# Mutating an antibody Fv against a Pseudomonas methyl-accepting chemotaxis protein

The target is a methyl-accepting chemotaxis protein from Pseudomonas, possibly just one domain of it. The site is a helical surface that mixes charged, polar and hydrophobic side chains.

Target sequence: MHIEQLKDIQAYVQRTADDLERVSRNMSGHLAYLQNNSRSNEAQAVSEQIQGLKASVMDLRGVFS

Starting Fv: VH: QVQLQQPGTELVNPGASLKMSCKTSGYTFTGYNMHWVKQTPGQGLEWIGAINPSSGGASYSQKFKGKATLTTDTSSSTAYMQLSSLTSEDSAVYYCARDLDFGLDYWGQGTSVTVSS VL: QIVLTQSPSSLAVSVGEKVTLSCKSSQSLDDDDGWISFLAWYQQKSGRSPKLLLHWASTRASGVPDRFTGSGSGTDFTLTISSVKAEDLAVYYCQQYRGILYTFGGGTKLEIK

In silico complex, binder last:
């Protein structure tokens, strides 16, 4: 694998991690809406998905660091 | 009821490594990220890093990369932090804390680490 | 990295007084749509672990008295104690969790005269 191909893959992985982190923040806004409107069962499920997304971000950013 | 139990004190020699535990109970261990926080006398709280117990994925503050290593043992619902190459600057209280996007809602009582000089 | 600056560094007040503590962030802590701010406040009494007071800038954690209120968005946040009690002697920290890299403010020490 040439060095330029590795740099392209690394950039793609970093961009994917950034996108997933942005998605997790948007879901946190939805979580707040659910919690503030007495929909705690739905809020718990969303919160667990947010933790999973954060874990994926950690994993992706750990590939090249 | 949610509990995060840490050993109270550790006395260690300079240059050694220390692995400290955070044993959890009262909740599903793998559903929450675990965070670690350092507090030195006269200074505030410093975030060290976090780990997802399900995947083992971890992130670290730049200051603690190479100093701290986070792991978990899901069979015992226990999170661990290892500090390497200890110096007097590592003398501090170290907390574990649980996260579910509601802030760090439950904290251990802290482990007071003293690196003898 | 996101830097949080708390002010004042310390203050002393009498029981019954109103207290306002500031936390300023080097970057916006809001979500993209402006629904929430990823800011928490903690109270730490001497010899104790920190206790979560507020998250999402203004949402009280379970069991926190309503004399503790949080406000602000973007980069400027405030913790207000409407009528201080003797038991409020503590250091107060703000903390951001907008991404996977968290940071704390330097803290504000509240003393009771």
């Amino acid at each position: 694998m040439h060095i330029e191909q590795l740099k392209d893959i690394q950039a793609y992985v970093q961009r994917t991690a950034d996108d997933l982190e942005r998605v997790s923040r948007n879901m946190s806004g939805h979580l707040a809406y659910l919690q503030n409107n007495s929909r705690s069962n739905e809020a718990q499920a969303v919160s667990e998905q947010i933790q999973g997304l954060k874990a994926s971000v950690m994993d992706l950013r750990g590939v090249f660091s | 009821q949610v509990q995060l139990q840490q050993p109270g004190t550790e006395l260690v020699n300079p240059g050694a490594s220390l692995k400290m535990s955070c044993k959890t109970s009262g909740y599903t261990f793998t559903g929450y990220n675990m965070h670690w926080v350092k507090q030195t006398p006269g200074q505030g709280l410093e975030w060290i890093g976090a780990i997802n117990p399900s995947s083992g994925g971890a992130s670290y503050s730049q200051k603690f990369k190479g100093k701290a290593t986070l792991t978990t043992d899901t069979s015992s619902s226990t999170a661990y932090m290892q500090l390497s190459s200890l110096t007097s600057e590592d003398s501090a209280v170290y907390y574990c804390a649980r996260d579910l996007d509601f802030g760090l809602d439950y904290w251990g009582q802290g482990t007071s680490v003293t690196v003898s000089s | 990295q996101i830097v949080l600056t708390q002010s004042p560094s310390s203050l002393a007040v009498s029981v019954g007084e109103k207290v306002t503590l500031s936390c300023k962030s080097s970057q916006s802590l809001d979500d993209d749509d402006g629904w929430i701010s990823f800011l928490a406040w903690y109270q730490q009494k001497s010899g104790r672990s920190p206790k979560l007071l507020l998250h999402w800038a203004s949402t009280r954690a379970s069991g926190v008295p309503d004399r503790f209120t949080g406000s602000g968005s973007g980069t400027d946040f405030t913790l207000t104690i409407s009528s201080v009690k003797a038991e409020d002697l503590a250091v107060y920290y703000c903390q951001q969790y907008r991404g996977i890299l968290y940071t704390f403010g330097g803290g504000t020490k509240l003393e009771i005269k």

Numbering runs sequentially along each chain and follows no antibody scheme. Useful landmarks on the target are the basic pair R22 and R25, a patch around L31 and Q35, and a stretch from S47 to R61 that includes Q51, K54 and M58. Every structure and outcome here is computed, and none is measured.

## Candidate 1: heavy-chain N33T+A58I+L100N

This candidate is predicted to bind worse than the start, which remains the working design. In the starting model, heavy-chain N33 hydrogen-bonds to target Q51, A58 grazes target M58, and L100 rests against target S47 with a backbone hydrogen bond. The mutant cannot be placed reliably, so its contacts are unknown and no single mutation can be blamed.

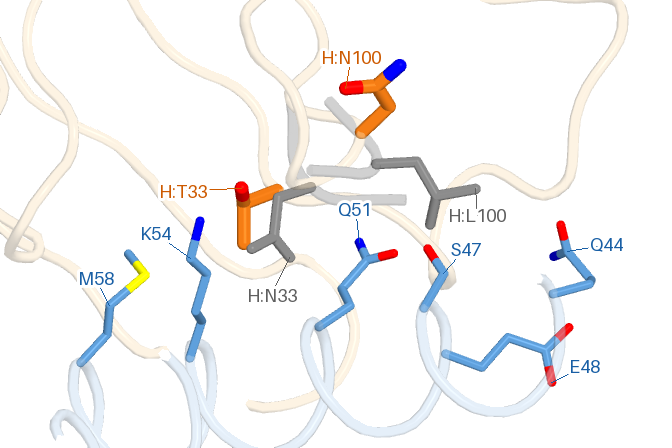
Heavy-chain N33T+L100N near target S47, Q51 and K54, with old side chains gray, new ones orange and target residues blue. In every panel, a dashed line is a polar contact in that particular model; the text goes by what most predictions agree on, which may be fewer bonds.

## Candidate 2: heavy-chain F102L + light-chain R98K

The pair comes out behind in the prediction and is dropped. Heavy-chain F102 lies against target L31 and Q35, while light-chain R98 touches target R25 despite their shared positive charge. Leucine gives up the aromatic ring and lysine leaves the like charges in place, but without a dependable model of the mutant the cause stays open.

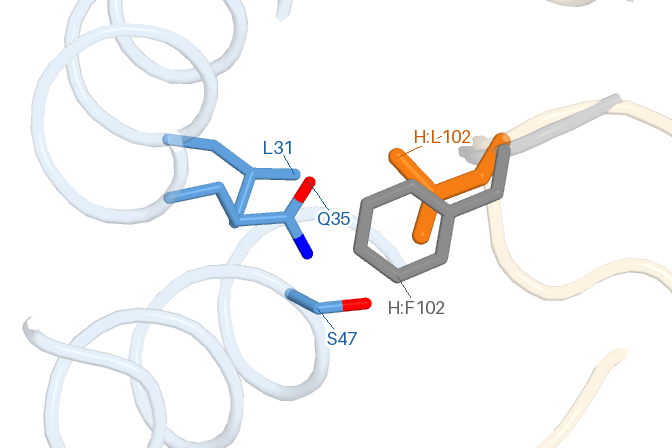
Heavy-chain F102L beside target L31, Q35 and S47.

## Candidate 3: heavy-chain N33V+L100V + light-chain I36P

Predicted binding is worse, so the start stays. Heavy-chain N33 and L100 normally meet target Q51 and S47, and light-chain I36 covers target S28 and G29. Valine cannot form side-chain hydrogen bonds, and proline constrains a loop's backbone. Either could matter, though the mutant's position is too uncertain to tell.

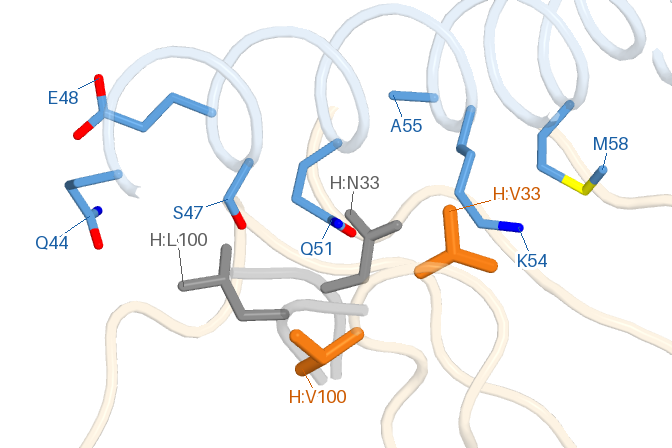
Heavy-chain N33V+L100V near target S47, Q51 and A55.

## Candidate 4: heavy-chain D101E

This single mutation is predicted to bind better and enters the working design. In CDR-H3, aspartate hydrogen-bonds to target S28, touches L31 and I50, and forms a salt bridge with K54. Glutamate keeps the bridge, lies along target I50, Q51 and K54, and hydrogen-bonds to Q51. Light-chain G99 also gains a backbone hydrogen bond to target K54.

The extra methylene plausibly lets the same negative charge fit more closely against the target's Q51 and K54 in this background.

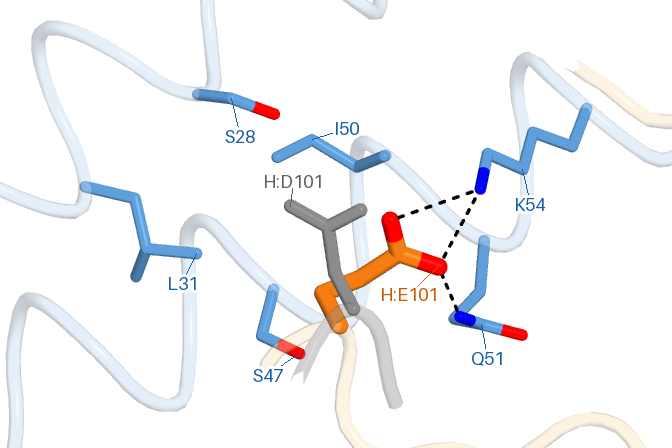
Heavy-chain D101E among target S28, I50, Q51 and K54.

## Candidate 5: heavy-chain F102Y

The prediction is about level, and the working design keeps phenylalanine. Tyrosine preserves the ring's contacts with target L31 and Q35 and adds a hydrogen bond to Q35, while the bond from light-chain G99 to target K54 disappears. The changes may offset each other, or both may be worth little.

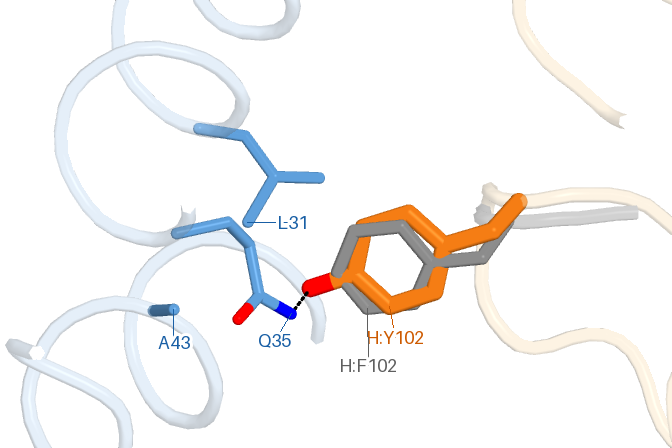
Heavy-chain F102Y beside target L31, Q35 and A43.

## Candidate 6: light-chain I36F+Y102F

This candidate comes out far behind in the prediction and is discarded. In the working design, light-chain I36 touches target S28, and light-chain Y102 hydrogen-bonds to target K54. The mutations put a bulkier group at the first position and remove the hydroxyl at the second. Crowding or a lost bond could explain the drop, but no reliable complex emerges to distinguish them.

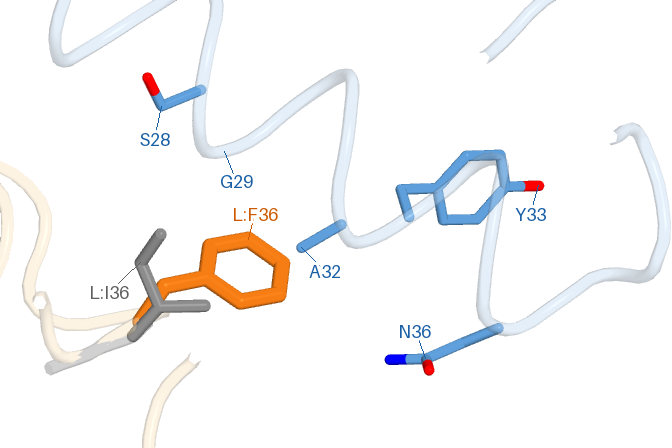
Light-chain I36F near target S28, G29 and A32.

## Candidate 7: heavy-chain N33T + light-chain F38I+I100H

Predicted binding is essentially unchanged, and nothing is carried forward. The contacts nevertheless move considerably. Heavy-chain T33 trades the hydrogen bonds to target Q51 for contact with A55 and M58. Light-chain I38 keeps target R25 but loses S28. Light-chain H100 meets target R61, whereas isoleucine has a backbone hydrogen bond to E21 and sits against K54, V57 and M58.

Elsewhere, heavy-chain A50 gains target M58, and heavy-chain N52 gains a hydrogen bond to target D59. Heavy-chain S59 and E101 lose touch with target M58 and I50, respectively, and the backbone bond to target S47 goes. This looks like a shifted fit of similar quality.

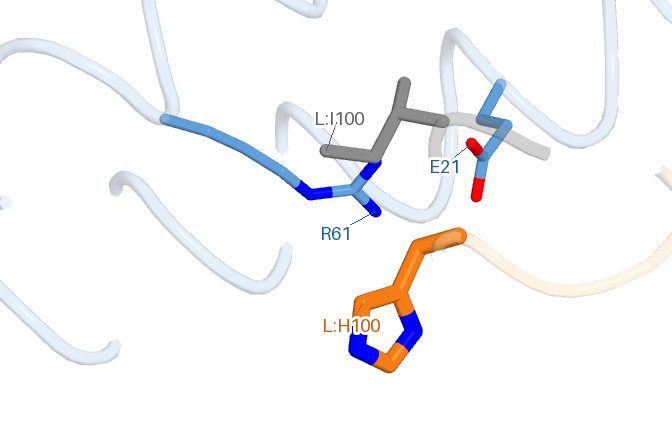
Light-chain I100H with target E21 and R61, the old binder superimposed on the new pose.

## Candidate 8: light-chain D32T+F38W

These mutations are predicted to make binding much worse, and the working design stands. At this stage, light-chain D32 forms a salt bridge with target R25, and light-chain F38 lies against target R25 and S28. Threonine removes the charge, and tryptophan needs more room beside the same arginine. Both are reasonable suspects, as the mutant has no trustworthy placement to inspect.

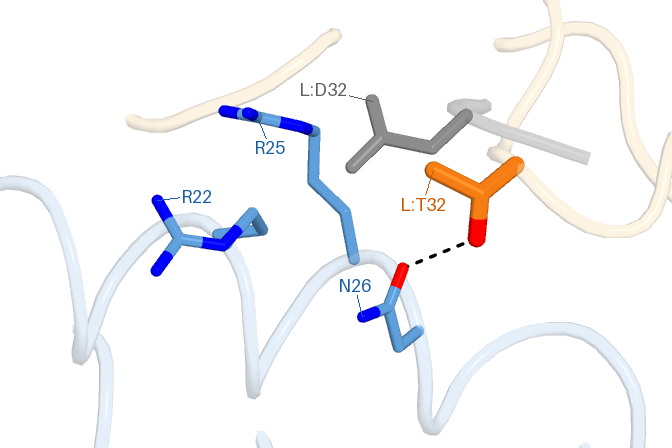
Light-chain D32T near target R22, R25 and N26.

## Candidate 9: heavy-chain N52S + light-chain D31L

The combination comes out ahead in the prediction and becomes the working design. Heavy-chain S52 touches target A55, just as asparagine does. Light-chain D31 only brushes target R25, whereas leucine settles against R25 and N26. Light-chain W35 also gains target A32 and Y33, while light-chain G99 loses its bond to target K54.

Closer packing of CDR-L1 is an attractive explanation, since leucine can lie along the nonpolar stem of an arginine. However, neither mutation is tested alone.

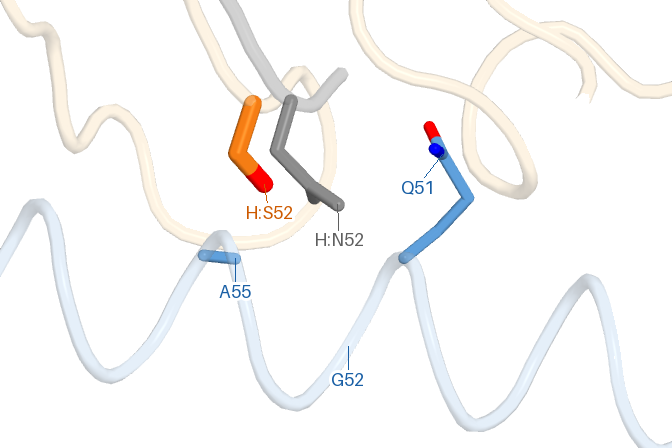
Heavy-chain N52S beside target Q51, G52 and A55.

## Candidate 10: heavy-chain D99W + light-chain L31G

A large loss in predicted binding rules this pair out. Heavy-chain D99 makes only marginal contact with target Q51, while light-chain L31 sits against target R25 and N26. Glycine removes that side chain, and tryptophan might distort CDR-H3 by replacing a small acid with a large ring. Both ideas are inferences, because the mutant's pose is unresolved.

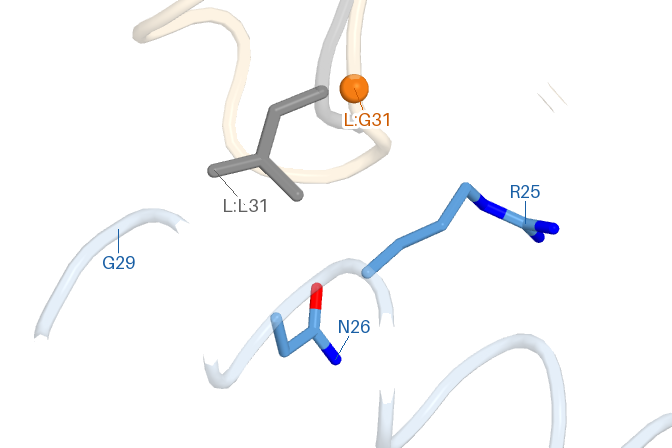
Light-chain L31G near target R25, N26 and G29, with the variant superimposed on the earlier design's pose.

## Candidate 11: light-chain D32R

The mutant is predicted to bind far worse and is not kept. Light-chain D32 now only skims target R22 and R25, yet with arginine there the Fv has no convincing placement. Repulsion from those target arginines is the likely reason, since charges interact without close contact. The result of candidate 8, which also removes this aspartate, fits a preference for negative charge here.

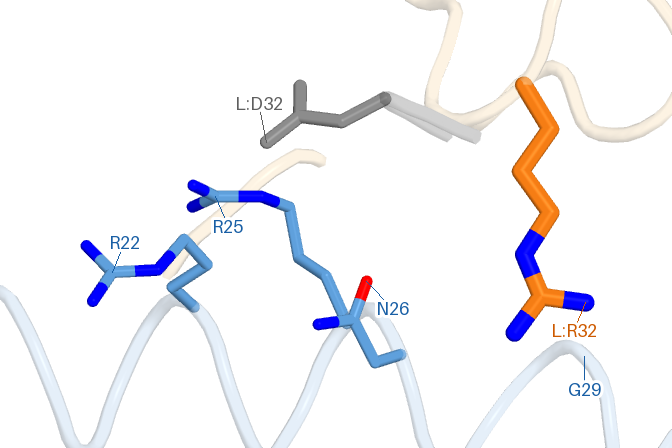
Light-chain D32R near target R22, R25 and N26, with the variant overlaid on the earlier design's pose.

## Candidate 12: heavy-chain E101D + light-chain W35S

This one roughly ties in the prediction, leaving the working design as it is. Heavy-chain D101 retains the salt bridge to target K54, the hydrogen bond to Q51 and contact with I50, and adds a hydrogen bond to S47. Light-chain S35 gives up tryptophan's contacts with target A32 and Y33. Heavy-chain L100 loses its backbone bond to target S47, and light-chain W56 loses target L31.

Apparently either acid can serve in this setting, and the light-chain W35 contacts are not essential.

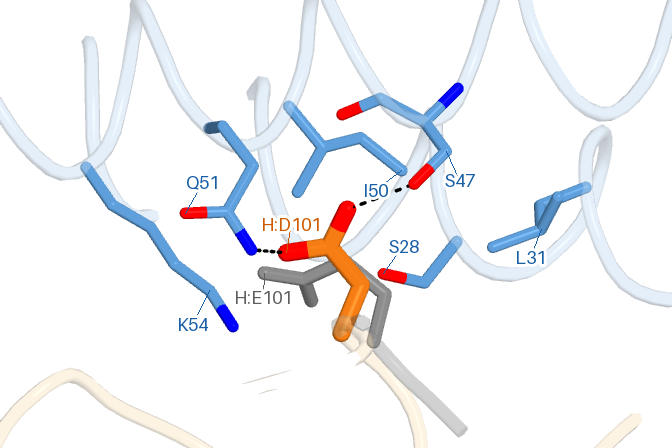
Heavy-chain E101D among target S47, I50, Q51 and K54.

## Candidate 13: heavy-chain L100S+E101I

The double mutant falls behind in the prediction and is set aside. Heavy-chain S100 loses the backbone bond to target S47 and only grazes Q51. Heavy-chain I101 still touches target I50 and Q51 but cannot reproduce glutamate's hydrogen bond or salt bridge. Heavy-chain D99 takes over the bridge to target K54, while heavy-chain N33 loses its packing and backbone bond with target Q51.

The substitute bridge seems insufficient to make up for the thinner polar network, although the two mutations' shares cannot be separated.

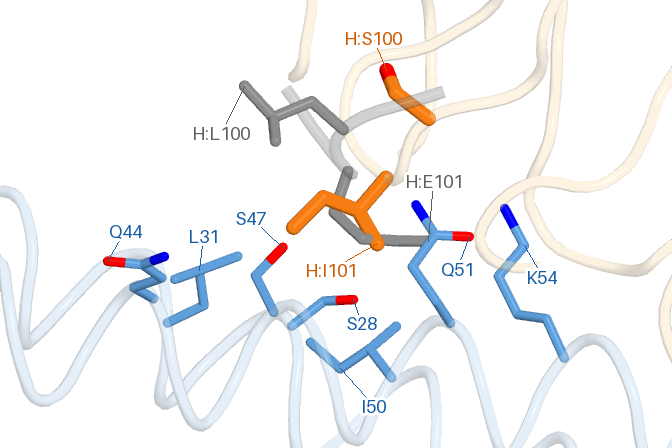
Heavy-chain L100S+E101I near target S47, I50, Q51 and K54.

## Candidate 14: heavy-chain Y32G+G57Y+F102Y

This candidate is predicted to bind better, and all three mutations join the working design. Heavy-chain G32 gives up tyrosine's hydrogen bond to target Q44 and just brushes Q51. Heavy-chain Y57 replaces glycine's backbone bond to target D59 with packing against M58 and D59. Heavy-chain Y102 keeps target L31 and Q35 and again hydrogen-bonds to Q35.

Aromatic rings pair well with methionine, so G57Y may contribute. F102Y alone is neutral in candidate 5, which points toward the other mutations or a joint effect.

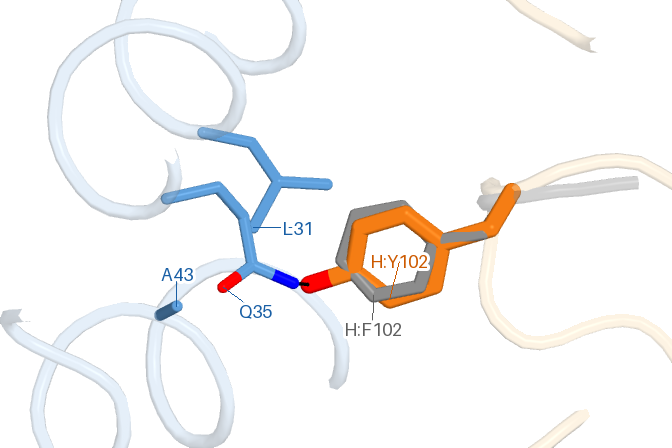
Heavy-chain F102Y with target L31, Q35 and A43.

## Candidate 15: heavy-chain Y57G+E101D

Predicted binding stays about the same, so neither reversion is adopted. Heavy-chain G57 has only faint contact with target M58 and D59, where tyrosine packs. Heavy-chain D101 keeps target I50 and the K54 salt bridge, but hydrogen-bonds to S28 instead of Q51. The contacts do not explain why undoing parts of two improvements costs so little, which cautions against calling either residue indispensable.

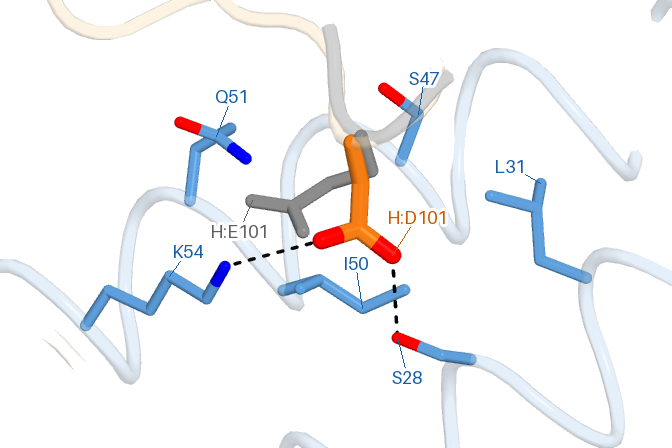
Heavy-chain E101D beside target S28, I50, Q51 and K54.

## The resulting design

The best design overall is candidate 14, carrying heavy-chain Y32G+N52S+G57Y+D101E+F102Y and light-chain D31L. It is predicted to bind far better than the start, and its interface is modelled with confidence.

Final Fv: VH: QVQLQQPGTELVNPGASLKMSCKTSGYTFTGGNMHWVKQTPGQGLEWIGAISPSSGYASYSQKFKGKATLTTDTSSSTAYMQLSSLTSEDSAVYYCARDLEYGLDYWGQGTSVTVSS VL: QIVLTQSPSSLAVSVGEKVTLSCKSSQSLDLDDGWISFLAWYQQKSGRSPKLLLHWASTRASGVPDRFTGSGSGTDFTLTISSVKAEDLAVYYCQQYRGILYTFGGGTKLEIK

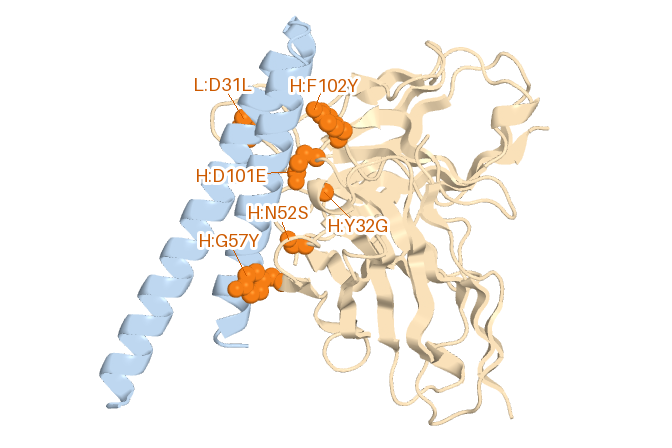
The whole final complex, with the target pale blue, the binder pale orange and side chains that differ from the start as orange spheres.

## What this target wants from a binder

The predictions favor polar partners for target Q51 and K54. An acid at heavy-chain 101 supplies the salt bridge, with glutamate ahead in the only isolated comparison and aspartate adequate in later combinations. Heavy-chain N33 and light-chain Y102 add hydrogen bonds, and heavy-chain L100 makes a backbone bond to target S47.

Around that center, the favored design uses hydrophobic and aromatic side chains. Heavy-chain 102, as phenylalanine or tyrosine, joins light-chain W56 against target L31. Light-chain I100 and heavy-chain Y57 cover target M58, though both appear replaceable. Near target R25, the predictions favor light-chain L31 and F38 for packing, with an acid at light-chain 32.

The clearest thing to avoid is a positive charge at light-chain 32. Evidence from combined mutations also argues against a hydrophobic replacement for the heavy-chain 101 acid, glycine at light-chain 31, loss of the light-chain Y102 hydroxyl, and larger aromatic side chains at light-chain 36, light-chain 38 or heavy-chain 99.